# A nanobody against a Cro/CI family transcriptional regulator

The surface this nanobody covers takes in the target's N-terminal helix, the short loop after it, the start of the next helix and a neighbouring loop from later in the chain. The target is a Cro/CI family transcriptional regulator from Pseudomonadota. All structures and changes in binding described here are computed, not measured.

Target sequence: MDKLIAYINSLDKQARADFVSRCGTSENYMRKARSTGQQFRCELCVAIERASSGAVTRRDLREDWADVWPELAAQGAQA

Starting nanobody: DVQLVESGGGLVQPGGSLRLSCAASESILRKHSIAWYRQGPGEQRELVAVINNNGNIFYADSVKGRFTISRDNAKNMVYLLMSNLRPEDTAVYYCNRQPNGPWGQGTQVTVSS

Predicted structure:
Amino acid sequence: MDKLIAYINSLDKQARADFVSRCGTSENYMRKARSTGQQFRCELCVAIERASSGAVTRRDLREDWADVWPELAAQGAQA
Amino acid sequence: DVQLVESGGGLVQPGGSLRLSCAASESILRKHSIAWYRQGPGEQRELVAVINNNGNIFYADSVKGRFTISRDNAKNMVYLLMSNLRPEDTAVYYCNRQPNGPWGQGTQVTVSS
Repeated sequence: MDKLIAYINSLDKQARADFVSRCGTSENYMRKARSTGQQFRCELCVAIERASSGAVTRRDLREDWADVWPELAAQGAQA
Repeated sequence: DVQLVESGGGLVQPGGSLRLSCAASESILRKHSIAWYRQGPGEQRELVAVINNNGNIFYADSVKGRFTISRDNAKNMVYLLMSNLRPEDTAVYYCNRQPNGPWGQGTQVTVSS
């Protein structure tokens, strides 16, 4: 969550609005989720990774990423 | 809107350094975030670093600690200093005005022994 907020803070106002729109959410929702410790649904995690062009990944957003996306864990093991 | 112009790419040995330049305008630097992206052969374009109009910075994990983004308002330039380069850093590098600036031709960086 801190990485996502750092990414958002590096954007100007117009770029933030575009980013959260492409994710299908709002800046307030993202900042509130950080403050409350709420975990994003898997679909939103994928949207964030895609909209940030890899700056914030599904691994960054969920501790259970290896259980949710076992193909990512297999790729990392082969590196 | 105005396309940003990238320069400074080249061939460099692993472990080497290179500074990329992005020519912008005063109005762009005052109002917008500027981001560096890169795209390797057969890969999707990935974010490398962002700097906003207030000087807040973000780095992708793959480059954190090795690359430095900066801006020079007097010259209307944004720079990407790349250090300790690796073959994996080989890509075309683009600077882009956020959110939806037009893409330029980019500048090729090749890291090869």

Numbering runs sequentially along each chain, with no antibody scheme. At the outset, the nanobody's CDR2 lies along the target's first helix, CDR1 meets the loop at L11 and D12, and CDR3 reaches the helix bearing Q14, A15 and D18. Framework residues cover the target's S53 and A55. A script chooses the mutations, always in the nanobody, and each variant is built on the best design so far and compared with it.

## Around the target's D12 loop

The first variant combines K31L, S33Y and N56Q, and is predicted to impair binding severely. No reliable complex emerges. In the starting design, S33 of CDR1 hydrogen-bonds to the target's D12 and to the backbone of S10 and D12, and a tyrosine may be too long for such close quarters. However, K31, which grazes D12, and N56, which bonds to the target's N9 backbone, change too.

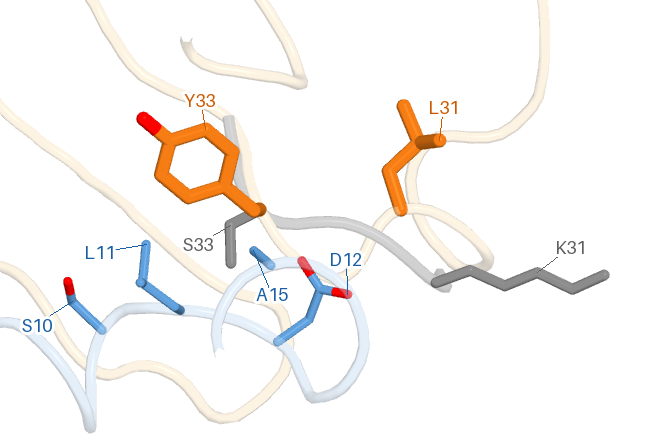
S33Y and K31L laid onto the earlier pose near target S10, L11 and D12, with old side chains gray, new ones orange and target residues blue. These views use one predicted model apiece and draw its polar contacts as dashes; the text counts only contacts that most of the models share.

N53H, P99W and N100K together are far inferior by the score, again without a dependable docking. The nanobody's N53 and N100 only brush the target, whereas P99 rests against its Q14, A15 and D18. Crowding that helix with tryptophan is a plausible cause, though it is not isolated.

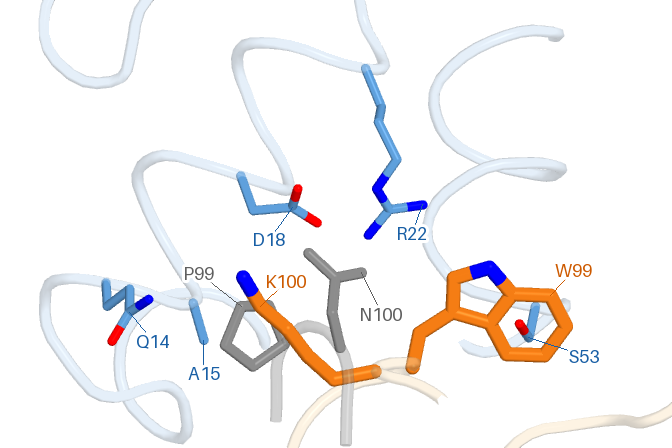
P99W and N100K laid onto the earlier pose beside target Q14, A15, D18 and R22.

With I57D, F58W and P99T, predicted binding is greatly impaired and the model cannot settle on a placement. F58 of CDR2 normally lies on a largely nonpolar patch made by the target's K3, A6, Y7 and A55, where a larger ring may not fit. The variant also gives up the proline and puts a charge at position 57, at the fringe of the target's S10.

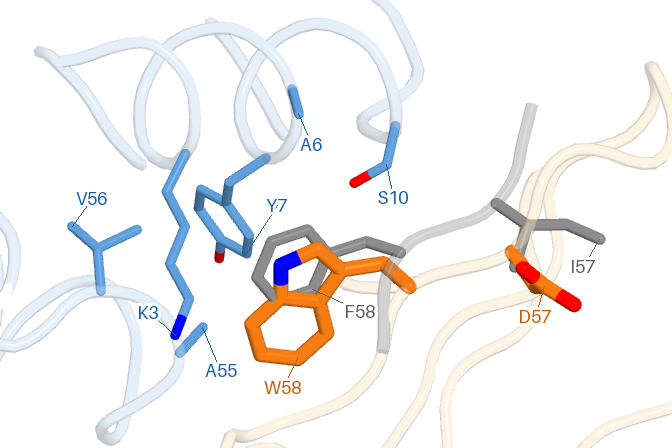
F58W and I57D near target K3, A6, Y7, S10 and A55.

S33R, I51L and F58W likewise come out far inferior by the score, with no trustworthy pose. I51 hardly reaches the target's S10, so the other two mutations are likelier causes. Arginine could in principle pair with the target's D12, but it probably overshoots a spot where serine bonds at short range.

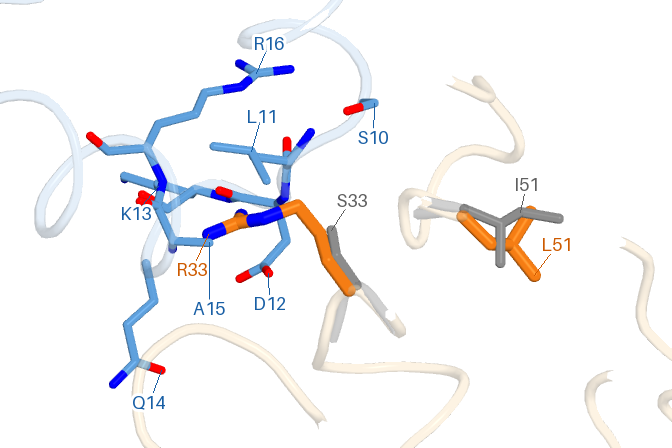
S33R and I51L laid onto the earlier pose, with target residues S10 to R16.

## The rim at CDR1 and CDR3, and the first helix

K31A, H32R and N100R leave predicted binding essentially unchanged, so the starting design stays. Positions 31 and 32 skim the target's D12 before and after. R100 trades a faint contact with the target's D18 for a hydrogen bond to its S53, but comes close to the like charge of R22. Gain and cost may cancel.

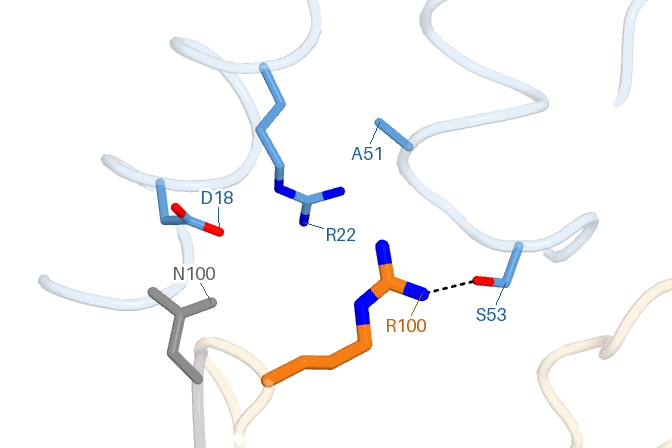
N100R among target D18, R22, A51 and S53.

The variant carrying S33M, I57V and F58Y is predicted to impair binding sharply, and its pose is unresolved. Methionine lacks the hydroxyl that S33 offers the target's D12 loop, while tyrosine adds one to a ring seated on mostly nonpolar surface. Either could outweigh the trimming of peripheral I57.

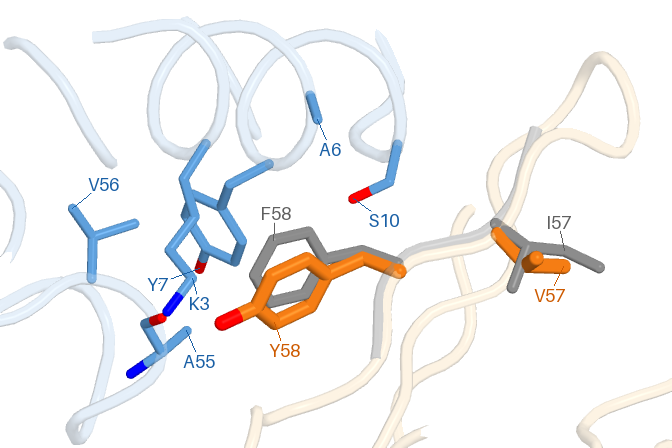
F58Y and I57V laid onto the earlier pose near target K3, A6, Y7 and S10.

For G55D, N56Y and P99A, the score shows no real difference, and none is kept. The nanobody's position 55 stays clear of the target. Y56 gives up the hydrogen bond to the target's N9 backbone and leans on N9 and S10 instead, while A99 loses the proline's contacts. Elsewhere, H32 gains a hydrogen bond to the target's D12 as S33 loses one, and Q98 meets the target's L11. Neither N56 nor P99 therefore seems indispensable.

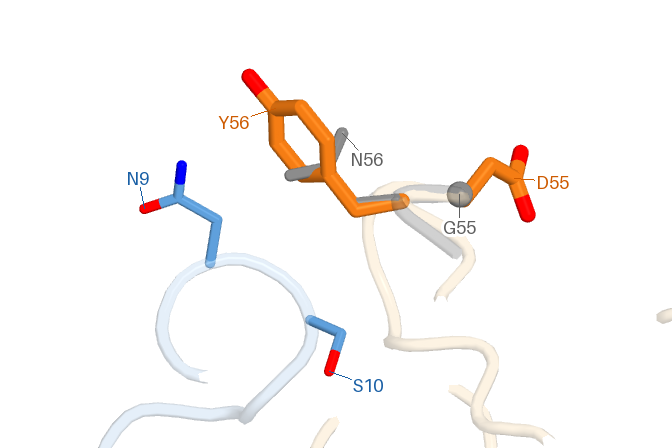
N56Y and G55D beside target N9 and S10.

S33G, N56K and N100H make a variant that is far inferior by the score and cannot be docked with confidence. Glycine cannot crowd the target's D12 loop, so if position 33 is responsible, the missing hydroxyl or added flexibility would be the reason. The loss of N56's bond to the target's N9 and the change at the edge of its D18 blur that reading.

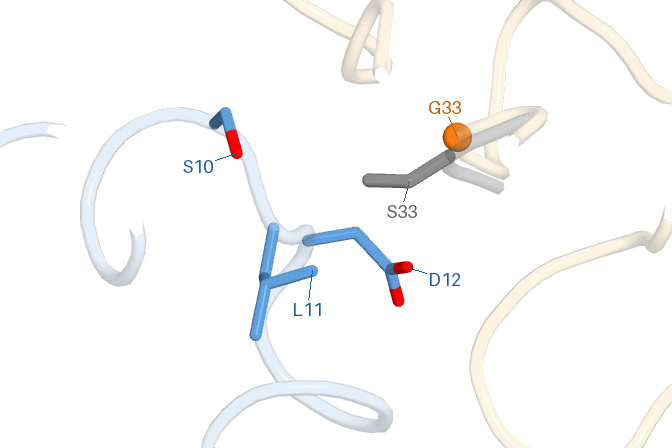
S33G laid onto the earlier pose at target S10, L11 and D12.

A large impairment of binding is predicted for N56D, F58W and P99V, which yield no credible complex. Aspartate cannot donate a hydrogen bond to the target's N9 backbone, and valine reshapes the contact with its second helix. Still, F58W has now fared poorly with three different sets of partners, casting suspicion on the larger ring.

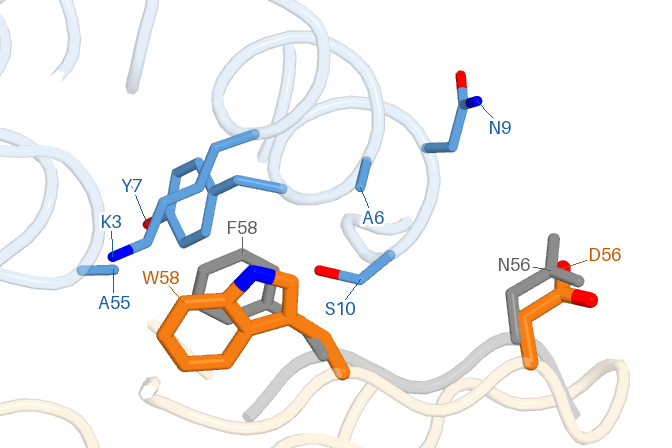
F58W and N56D along target K3, A6, Y7, N9 and S10.

## CDR3 and the second helix

H32W, P99A and G101E are predicted to improve binding, and this variant becomes the best design so far. The new side chains touch little: W32 grazes the target's D12, A99 leaves the second helix and just reaches the target's S53, and E101 makes no lasting contact. The gains lie elsewhere. The nanobody's R97 now forms a salt bridge with the target's D12 and a hydrogen bond to Q14, while S33 nestles against D12 but loses its bond to the S10 backbone. The mutations probably let CDR3 settle differently, although P99A did not bring in R97 in its earlier combination.

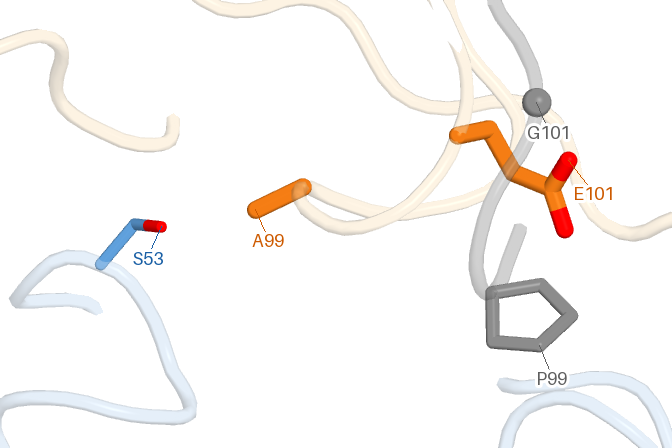
P99A and G101E near target S53, with the old binder laid onto the new pose.

Adding S33Q, I51F and Q98S gives a variant far inferior by the score, with no reliable pose. In the best design so far, Q98 hydrogen-bonds to the target's D18, R22 and A15 backbone, a span serine probably cannot cover. Glutamine also lengthens the side chain at the D12 loop, and phenylalanine may disturb CDR2 from within.

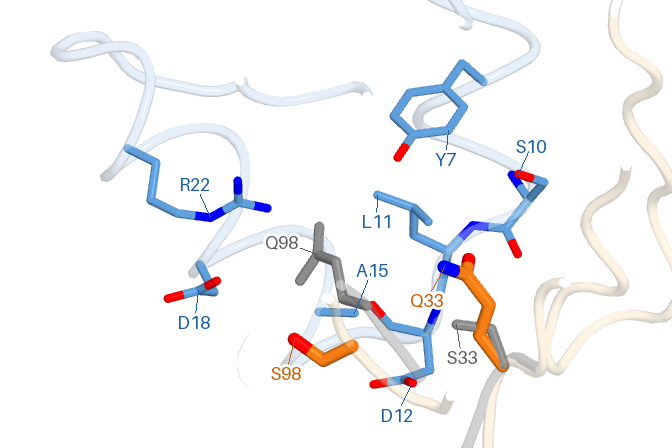
S33Q and Q98S laid onto the earlier pose near target D12, A15, D18 and R22.

W32H, N54K and N100V are predicted to impair binding, though less drastically. Position 54 stays off the target, V100 loses the asparagine's contact with the target's R22, and H32 skims its D12 and Q14. R97 loses its salt bridge and its bond to Q14, and S33 its bond to the D12 backbone. Tryptophan at 32 may thus help position its neighbours, though N100V could also shift CDR3.

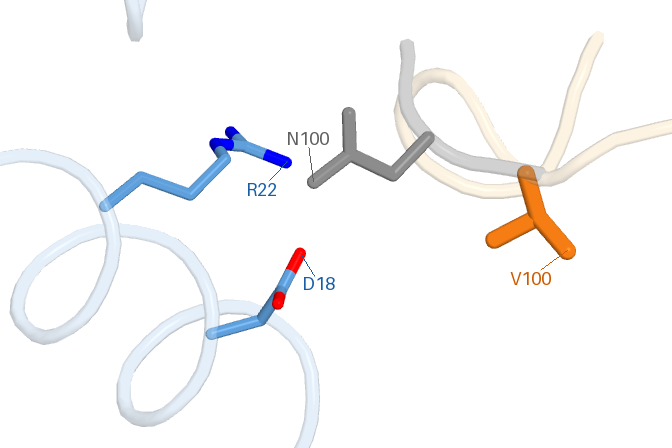
N100V beside target D18 and R22.

## CDR2 and its neighbours along the first helix

By the score, I51P, F58K and R97T are far inferior, and the complex becomes uncertain. Threonine cannot keep R97's salt bridge to the target's D12. Lysine replaces the ring at 58 with a positive charge near the target's K3, and proline may distort the strand leading into CDR2. Any of these could suffice.

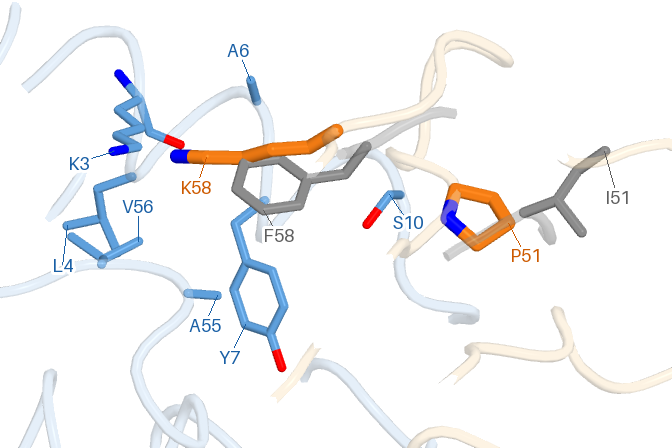
F58K and I51P laid onto the earlier pose near target K3, A6, Y7 and S10.

Combining S33T, I51F and N56D is predicted to impair binding heavily, leaving no convincing placement. Threonine keeps the hydroxyl, so even an extra methyl may be unwelcome against the target's L11 and D12. But I51F and N56D have each appeared only in poorly ranked variants, and could equally be responsible.

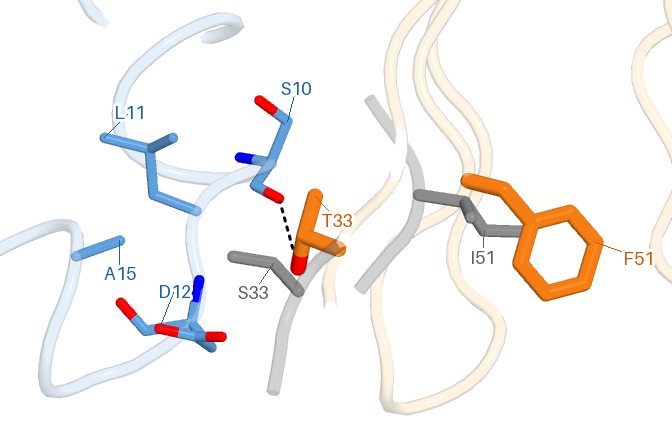
S33T and I51F near target S10, L11, D12 and A15.

K31I, N56V and F58Q also prove far inferior by the score, with the docking in doubt. Position 31 is marginal to the target's D12, and N56's bond to its N9 has been lost before without harm. That points tentatively to F58Q, which puts a polar amide where a flat ring covered the target's A6 and Y7.

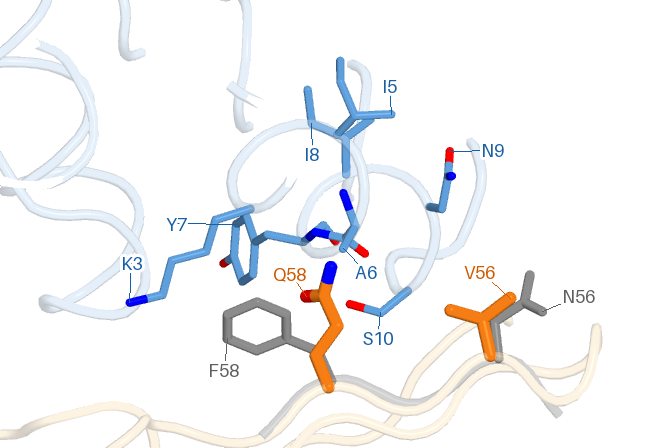
F58Q and N56V laid onto the earlier pose along target K3, A6, Y7, N9 and S10.

With K31Q, V50D and N56Y, the prediction is a severe impairment of binding and no settled pose. N56Y and a change at 31 were each tolerated earlier, so V50D is the main suspect. Valine sits against the target's S10, and an aspartate there would probably lose water without finding a compensating charge.

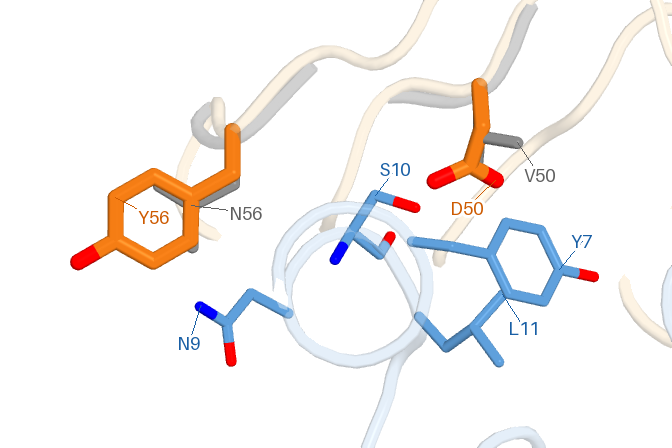
V50D and N56Y laid onto the earlier pose near target Y7, N9, S10 and L11.

R30K, G55D and N56F are predicted to improve binding greatly, and all three enter the best design so far. The nanobody's positions 30 and 55 have no stable target contact before or after. F56 gives up the bond to the target's N9 backbone and only brushes N9 and S10, while Q98 gains contact with the target's D18 and loses its bond to R22. These contacts do not explain so large a gain, and the similar pairing of G55D with N56Y brought none in its earlier setting.

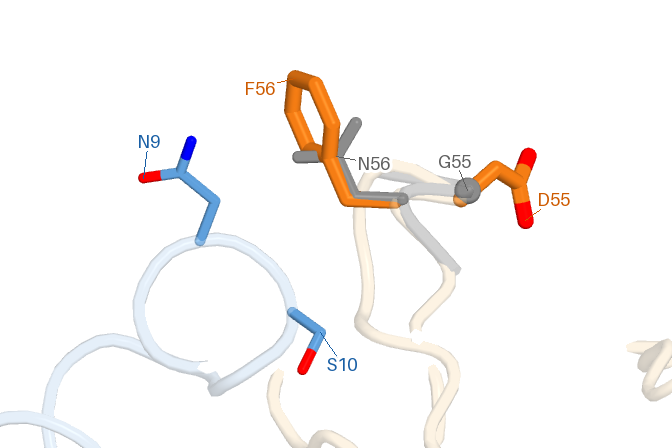
N56F and G55D beside target N9 and S10.

W32Y, N53S and F58I are far inferior by the score, and the model finds no firm arrangement. The nanobody's W32 and N53 only graze the target's D12, though they may matter indirectly. Isoleucine keeps position 58 nonpolar but lacks the flat face that spans the target's K3, A6, Y7 and A55, suggesting that shape matters too.

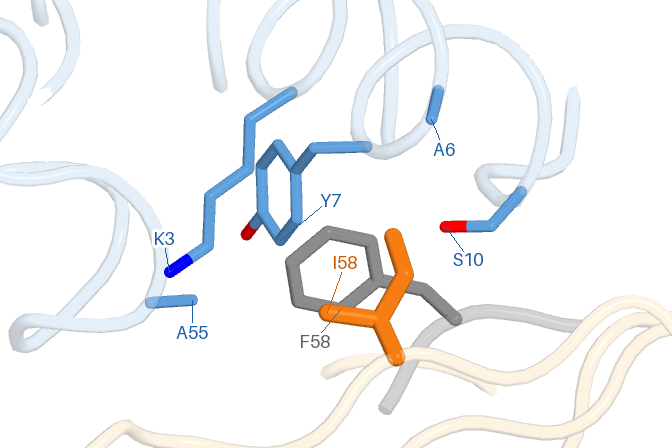
F58I against target K3, A6, Y7, S10 and A55.

W32H, F56N and A99G are predicted to impair binding greatly, although a pose survives. H32 still skims the target's D12, N56 does not recover its bond to N9, and G99 loses its slight contact with the target's S53. Q98 picks up the target's L11, but R97 lets go of D12 and Q14. Both variants that restore H32 lose R97's bonds, which supports an indirect role for tryptophan without isolating it.

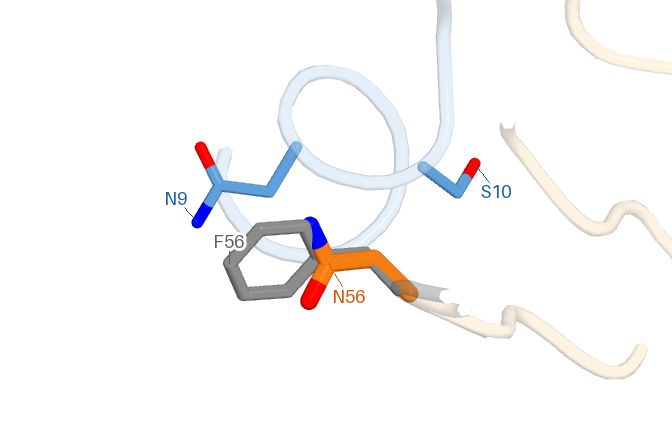
F56N beside target N9 and S10.

## The interface as a whole

The best design overall carries R30K, H32W, G55D, N56F, P99A and G101E. It is far superior to the start by the score, and its interface is predicted with confidence.

Final nanobody: DVQLVESGGGLVQPGGSLRLSCAASESILKKWSIAWYRQGPGEQRELVAVINNNDFIFYADSVKGRFTISRDNAKNMVYLLMSNLRPEDTAVYYCNRQANEPWGQGTQVTVSS

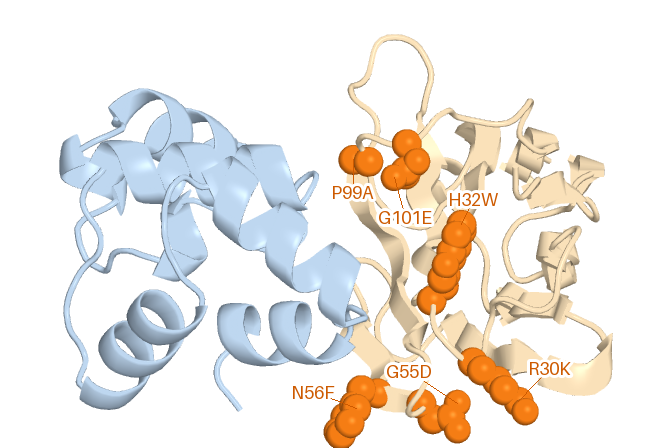
The final complex, with the target pale blue, the nanobody pale orange and side chains that differ from the start as orange spheres.

The predictions favor a small hydroxyl side chain, S33, against the target's D12 loop, and a plain aromatic ring, F58, on its K3, A6, Y7 and A55. Every variant altering either ranks far lower, though always with other mutations present. Beside them, nonpolar V50 covers the target's S10 and N52 bonds to its N9 backbone. In the framework, left unmutated, Y37 and L47 meet the target's S53 loop and D61 pairs with its K3.

On the CDR3 side, the predictions favor a long positive side chain, R97, reaching the target's D12 and Q14, with the amides Q98 and N100 along its A15, D18 and R22. W32, F56 and A99 accompany the better designs despite touching little, perhaps by shaping the loops. They argue against replacing S33 or F58, burying a charge at 50, shortening R97 and putting bulk at 99.